Researcher: The target is a toxin of the RelE/ParE family from Actinomycetes, from a type II toxin-antitoxin system, in which a partner antitoxin normally holds the toxin in check. The binder is a small helical protein.
Target sequence: MPERQIRFPEQAWQQVEALPQRLRWTVQRAIFHLLDEPVPTLADPFPPGDPLPGAYELHLPADGVTIWYVVTPHDGNEVISIQLVRVDT
Starting binder sequence: NKIKEFLEEVKKIMKKLKSGKGSEKKIVEDLIEVAEEIIEEIDLSDEEEEFLKKFLNKLEKFRKSGSENPKDILKFFLSFLINLLEDQ

A model of the two together, with the target as the first chain:
């Protein structure tokens, strides 16, 4: 089975590191799960109404966090690029 | 005490990865070793232990696959370990 990879652009990396520790843990576990299931039940195509190919928004509603990411094919594998981590207001 | 020793070890591995001076293969081996020691020596919850074992499985597959440019996923795994240890 191909191994999925994570790309973590600097902006998204900084957003995760800036989270309170409780939310960082929750977000890290959710991102880790994407390596096994890139489009889980709580992920919706993004943007709403006119989604980009492979773009998803993962919702963590109990924690008030949203993760925007893109799944792209690369040499028979999938690359998961974490684009934005946002605390919902 | 033991948690602080593991934190120092994981942060040292992170520093090697960020500097770019260490072999990525050696970094993966070091990360697997420290994760196994954490499972054995730290009293983790069942959930924490399950995640760390899945983490180890991913690292082993990663080592065998020879993925190009593993730096981001290794940084993610090291950050995961730091957060786990700090929560103890």
């Amino acid at each position: 089975m191909p191994e999925r990879q994570i790309r973590f652009p600097e902006q998204a990396w900084q957003q995760v590191e800036a989270l309170p520790q409780r939310l960082r843990w929750t977000v890290q576990r959710a991102i880790f799960h994407l390596l096994d299931e890139p489009v889980p039940t709580l992920a919706d195509p993004f943007p709403p109404g006119d989604p980009l190919p492979g773009a998803y928004e993962l919702h963590l509603p109990a924690d008030g966090v949203t993760i925007w990411y893109v799944v792209t094919p690369h040499d028979g594998n999938e690359v998961i690029s974490i684009q934005l981590v946002r605390v919902d207001t | 005490n033991k948690i602080k020793e593991f934190l120092e070890e994981v942060k040292k591995i992170m520093k090697k990865l960020k500097s770019g001076k260490g072999s990525e293969k050696k970094i993966v081996e070091d990360l697997i070793e420290v994760a196994e020691e954490i499972i054995e020596e730290i009293d983790l919850s069942d959930e924490e232990e399950e995640f760390l074992k899945k983490f180890l499985n991913k690292l082993e597959k990663f080592r065998k696959s020879g993925s190009e440019n593993p730096k981001d996923i290794l940084k993610f795994f090291l950050s995961f370990l730091i957060n786990l240890l700090e929560d103890q």
Where does the binder sit?

Modeller: Mostly on the target's helices, with help from a nearby strand and loops. The target offers a greasy patch, W25, F32 and L35, ringed by polar and charged residues such as R7, E10, Q28, R29 and D36. The binder covers it with helices 3 and 4: F51, F55 and F77 all reach F32, F80 lies on W25, and D72 hydrogen-bonds to the backbone of F8. Every structure and every outcome here is computed; nothing has been measured.

Researcher: Take the binder's F76, in helix 4. What does F76L do?

Modeller: It scores level with the baseline, which stays as it is. F76 touches the target's I6, F8, Q28, I31 and F32, while L76 keeps only Q28. The smaller side chain plausibly reaches less, but the contacts don't explain why that loss costs nothing.

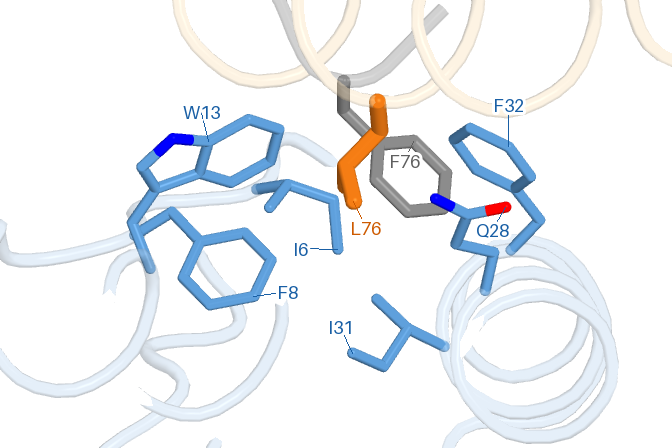
F76L in close-up, with the old side chain in gray, the new one in orange and the target's I6, F8, W13, Q28, I31 and F32 in blue. Only one of the repeated predictions is pictured each time, with dashes for its possible hydrogen bonds; some don't hold up in repeat predictions, and the text doesn't count them.

Researcher: One position along is F77. How does F77Y fare?

Modeller: This design scores below the baseline, so F77 stays. F77 rests against the target's F32 and L35, and the model cannot place Y77 with any confidence. A likely reason is that tyrosine brings a polar hydroxyl to a greasy spot.

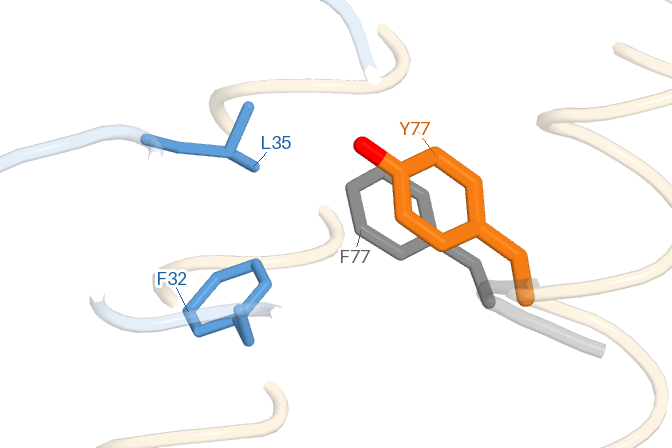
F77Y beside the target's F32 and L35.

Researcher: Further along helix 4, F80 lies on the target's W25. What about F80L?

Modeller: The design scores far above the baseline and replaces it, so L80 is carried forward. L80 touches the target's Q28 and F32 instead of W25, and the binder's F51 now reaches W25. The salt bridge from the binder's E47 to the target's R29 drops out. Perhaps the smaller leucine leaves room for F51 at W25.

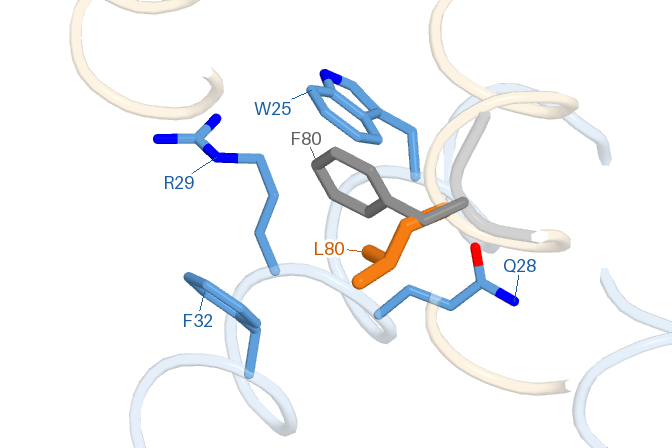
F80L with the target's W25, Q28, R29 and F32.

Researcher: Now two replacements together, F51Y in helix 3 and L80N in helix 4. What is the outcome?

Modeller: The pair scores far below the baseline and is dropped. Before it, F51 packs against the target's W25, R29 and F32, and L80 against Q28 and F32. Neither new side chain gets a dependable position. Both add polarity beside greasy residues, which may be the trouble, but this design cannot say which replacement does the harm.

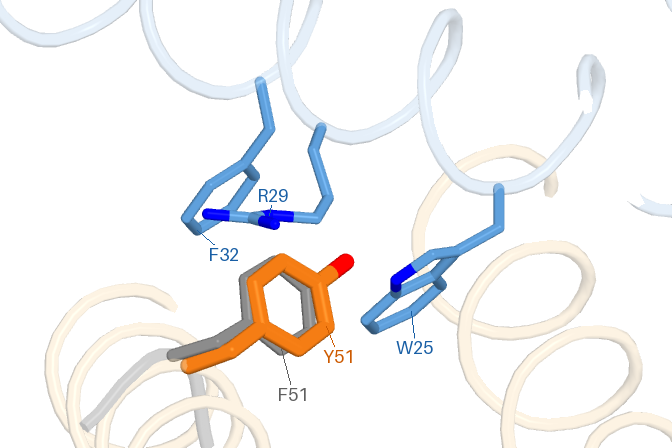
F51Y with the target's W25, R29 and F32.

Researcher: And F51N by itself?

Modeller: It scores far below the baseline, which keeps F51. The phenylalanine's contacts with the target's W25, R29 and F32 have no trustworthy successor, since N51 has no clear placement. Asparagine is small and polar, probably a poor substitute for an aromatic ring between W25 and F32.

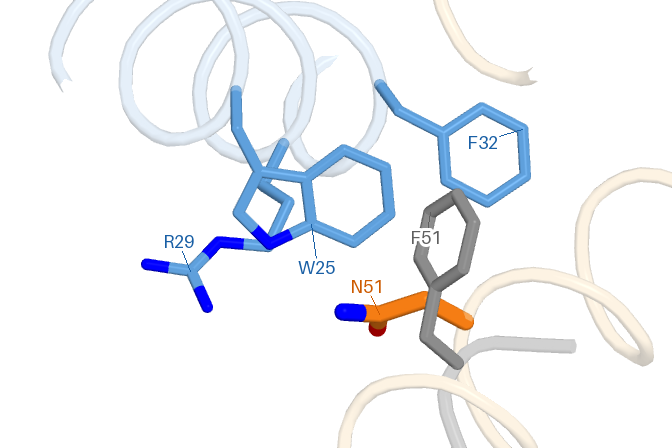
F51N with the target's W25, R29 and F32.

Researcher: Next, F76L is paired with N83L, both in helix 4. How does the pair do?

Modeller: It scores above the baseline, and both leucines are carried forward. L76 again keeps only the target's Q28. N83 touches W25 and hydrogen-bonds to Q28; L83 gives up that hydrogen bond and packs against R24 and W25. Nearby, the binder's I73 gains I6 and L35, and K75 gains a salt bridge with E10, while E68 loses a hydrogen bond to H74. Greasy L83 may suit W25 better, but the gain belongs to the pair: F76L alone is level, and that is on an earlier baseline.

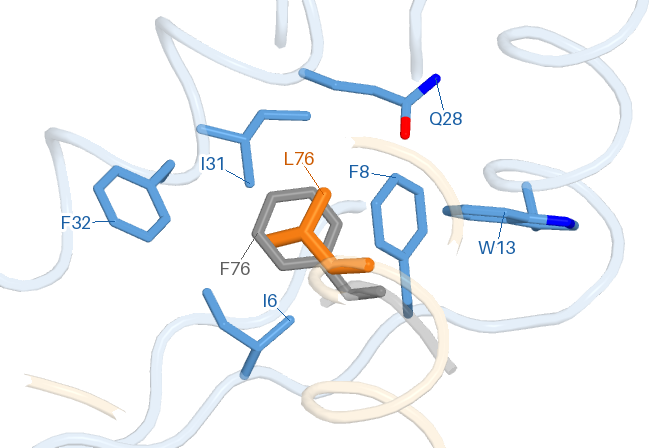
F76L with the target's I6, F8, W13, Q28, I31 and F32.

Researcher: Back at F77, what does F77I do?

Modeller: The design scores below the baseline, and F77 stays. I77 still touches the target's F32 but loses L35. Around it, the binder's F51 loses W25, and K58 loses its packing on F32 and L35, though K54 gains a salt bridge with D36. Isoleucine is greasy but smaller and without a ring, so it probably covers this patch less well.

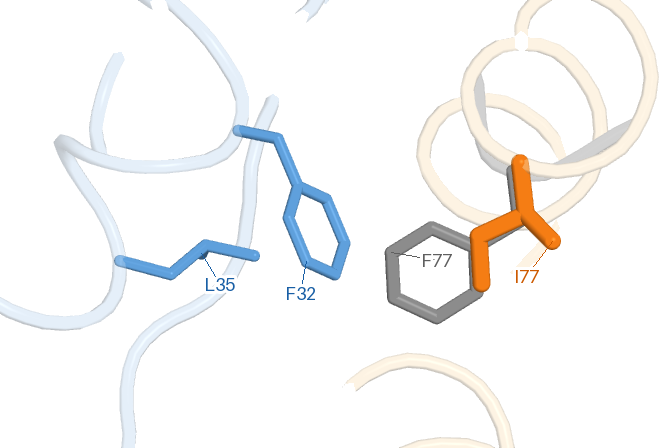
F77I beside the target's F32 and L35.

Researcher: Another pair in helix 4: K75N and L80I. What happens?

Modeller: Together they score far below the baseline, so K75 and L80 remain. K75 forms a salt bridge with the target's E10 and packs on W13; L80 touches W25, Q28, R29 and F32. Neither N75 nor I80 is placed reliably. Asparagine has no charge to offer E10, a plausible part of the loss, but the two effects cannot be separated.

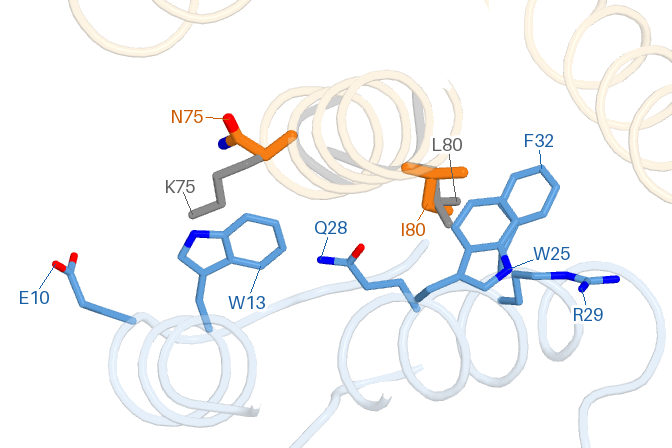
K75N and L80I with the target's E10, W13, W25, Q28, R29 and F32.

Researcher: What if D72K goes in with K75L?

Modeller: This design scores far below the baseline and is not kept. D72 packs on the target's R7 and F8 and hydrogen-bonds to the backbone of F8, next to K75's contacts with E10 and W13. The model is unsure of both new side chains. Charge offers a likely reason: K72 puts a positive group near R7, and L75 cannot pair with E10. How much each contributes is open.

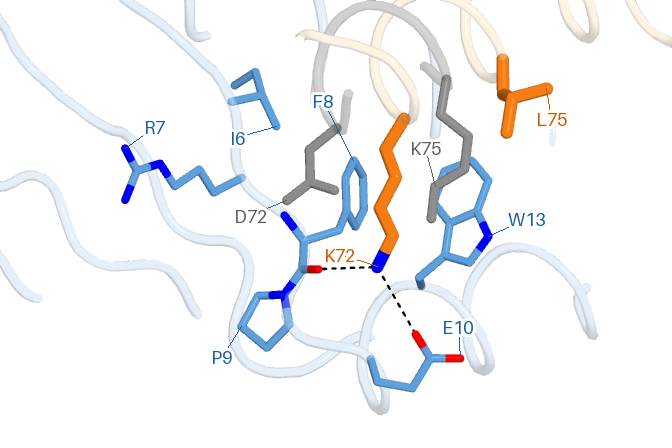
D72K and K75L with the target's I6, R7, F8, P9, E10 and W13.

Researcher: How does F51Y score with no other replacement?

Modeller: Far below the baseline, so F51 holds its place. The ring that packs on the target's W25, R29 and F32 gives way to a tyrosine with no settled position. This isolates F51Y as harmful by itself, and the added hydroxyl is the probable culprit, being the only difference between the two side chains.

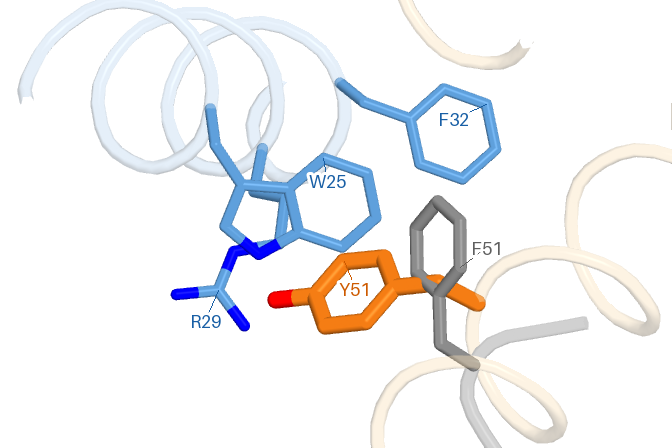
F51Y beside the target's W25, R29 and F32.

Researcher: In helix 3, E47 forms a salt bridge with the target's R29 in the current baseline. What does E47Q give?

Modeller: It scores far below the baseline, and E47 stays. Q47 finds no lasting contact with the target. Elsewhere, the binder's L76 gains F8 and F32 and S79 gains a hydrogen bond to R24, while K75 loses its salt bridge with E10. Glutamine is close to glutamate in size but uncharged, so the lost attraction to R29 is the natural suspect.

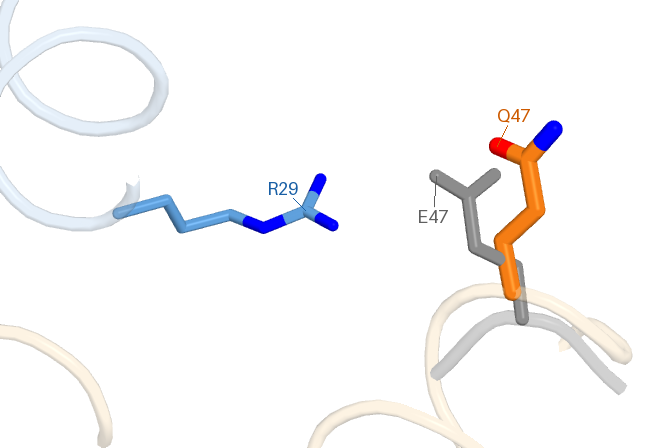
E47Q beside the target's R29.

Researcher: Now K58A in helix 3 together with I73V in helix 4?

Modeller: The two score far below the baseline and are set aside. K58 packs on the target's F32 and L35 and forms a salt bridge with D36; A58 keeps only F32. V73 holds on to I6, loses L35 and picks up Q5. Alanine has neither the length nor the charge to reach D36, which may matter most, though the pairing leaves that unproven.

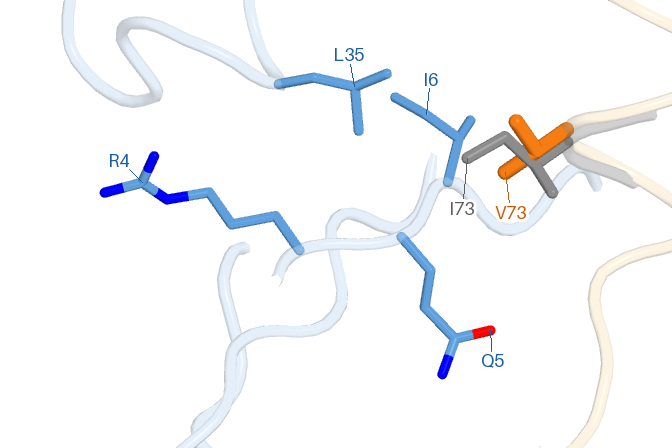
I73V with the target's R4, Q5, I6 and L35.

Researcher: K18L in helix 1 and F77Y in helix 4 come next. What do they do together?

Modeller: They score far below the baseline, and neither is kept. K18 is at the margin, with only a glancing contact to the target's E17, whereas F77 packs on F32 and L35. Neither L18 nor Y77 has a reliable position. Tyrosine's polarity by the greasy patch is again a fair suspicion, but the share due to K18L is unknown.

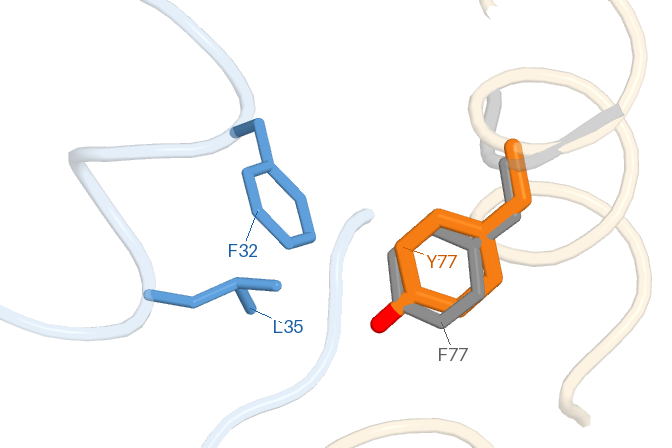
F77Y beside the target's F32 and L35.

Researcher: S79 is a small residue in helix 4. What about S79Y?

Modeller: That design scores far below the baseline, which keeps S79. The serine packs on the target's W13 and hydrogen-bonds to Q28, and the model finds no convincing place for Y79. Tyrosine is much bulkier, so there may simply be too little room.

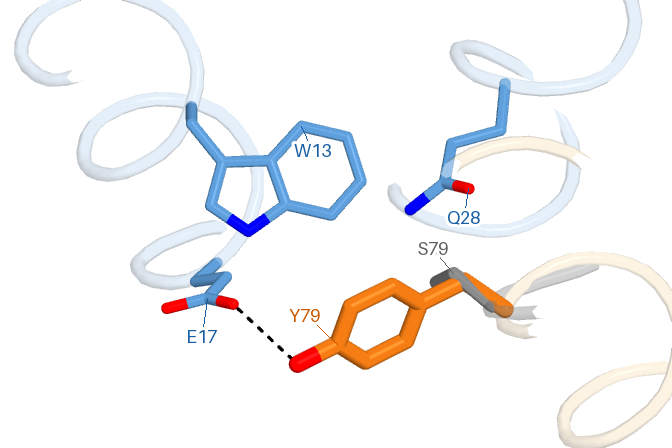
S79Y with the target's W13, E17 and Q28.

Researcher: And K75R, which keeps the positive charge?

Modeller: It scores above the baseline, and R75 is carried forward. Like K75, it forms a salt bridge with the target's E10 and packs on W13, and it adds a hydrogen bond to the backbone of F8. Arginine can form more hydrogen bonds than lysine, which fits the extra contact.

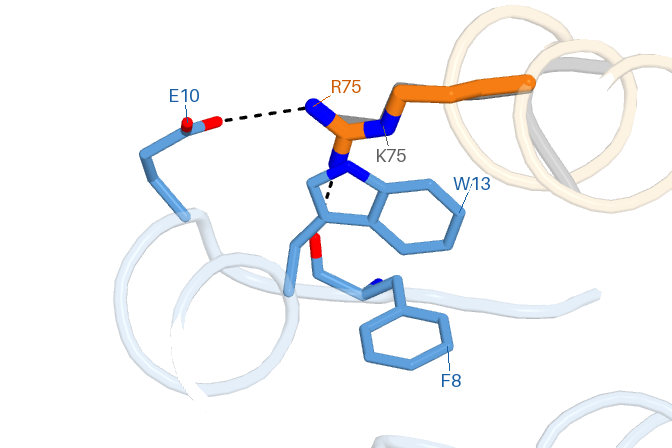
K75R with the target's F8, E10 and W13.

Researcher: F55, in helix 3, packs on the target's F32. What does F55L do?

Modeller: It scores above the baseline, so L55 is kept. L55 holds the same contact with F32, and nearby the binder's K61 gains a salt bridge with E3 while F62 packs on E3. Those neighbouring contacts may help, but L55's own do not explain the gain.

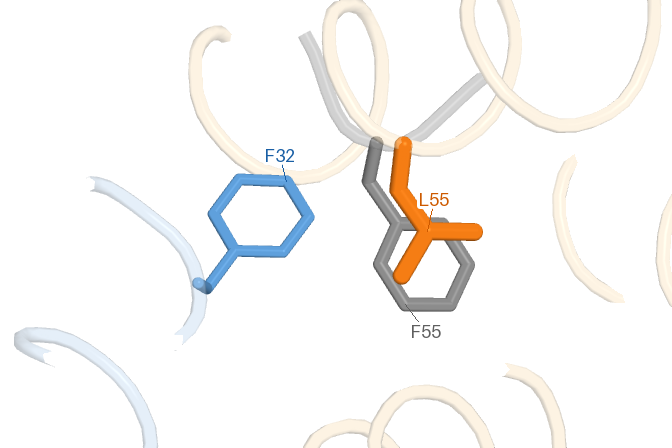
F55L beside the target's F32.

Researcher: Which design stands at the end?

Modeller: The one carrying F55L, K75R, F76L, F80L and N83L. It scores far above the starting design, and its interface is predicted with confidence, though whether it really binds is unknown.
Final binder sequence: NKIKEFLEEVKKIMKKLKSGKGSEKKIVEDLIEVAEEIIEEIDLSDEEEEFLKKLLNKLEKFRKSGSENPKDILRLFLSLLILLLEDQ

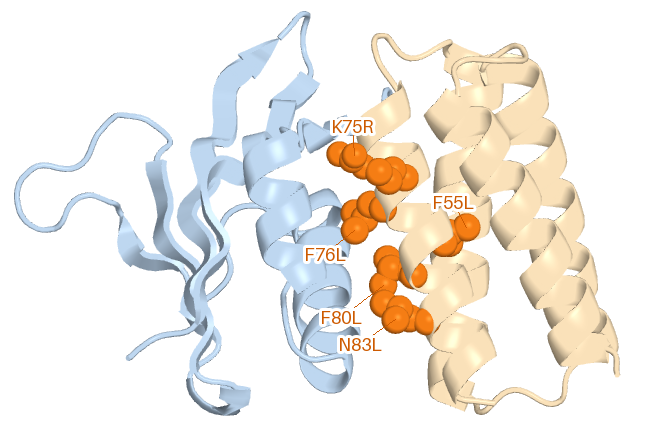
The whole final complex, with the target in pale blue, the binder in pale orange and the side chains that differ from the start as orange spheres.

Researcher: So what does this target want from a binder?

Modeller: The predictions favor a greasy core over the target's W25, F32 and L35, with matched charges around it. At 51 and 77 they favor phenylalanine: tyrosine scores lower at both, as do asparagine at 51 and isoleucine at 77. Leucine is favored at 80 and 55. At 83 and 76 it arrives as a pair, so its separate value there is less certain.

Around that core, position 75 wants a positive charge facing E10, with arginine ahead of lysine. D72 suits the spot by R7 and F8, and K58 faces D36, though both are tested only in pairs. Position 79 wants something small. E47 is worth keeping, although its salt bridge with R29 is absent from the final model, so its role is less clear than its score suggests.

What to avoid is polar groups against the greasy patch, bulk at 79, and losing or reversing the charges that answer E10, R7 and D36.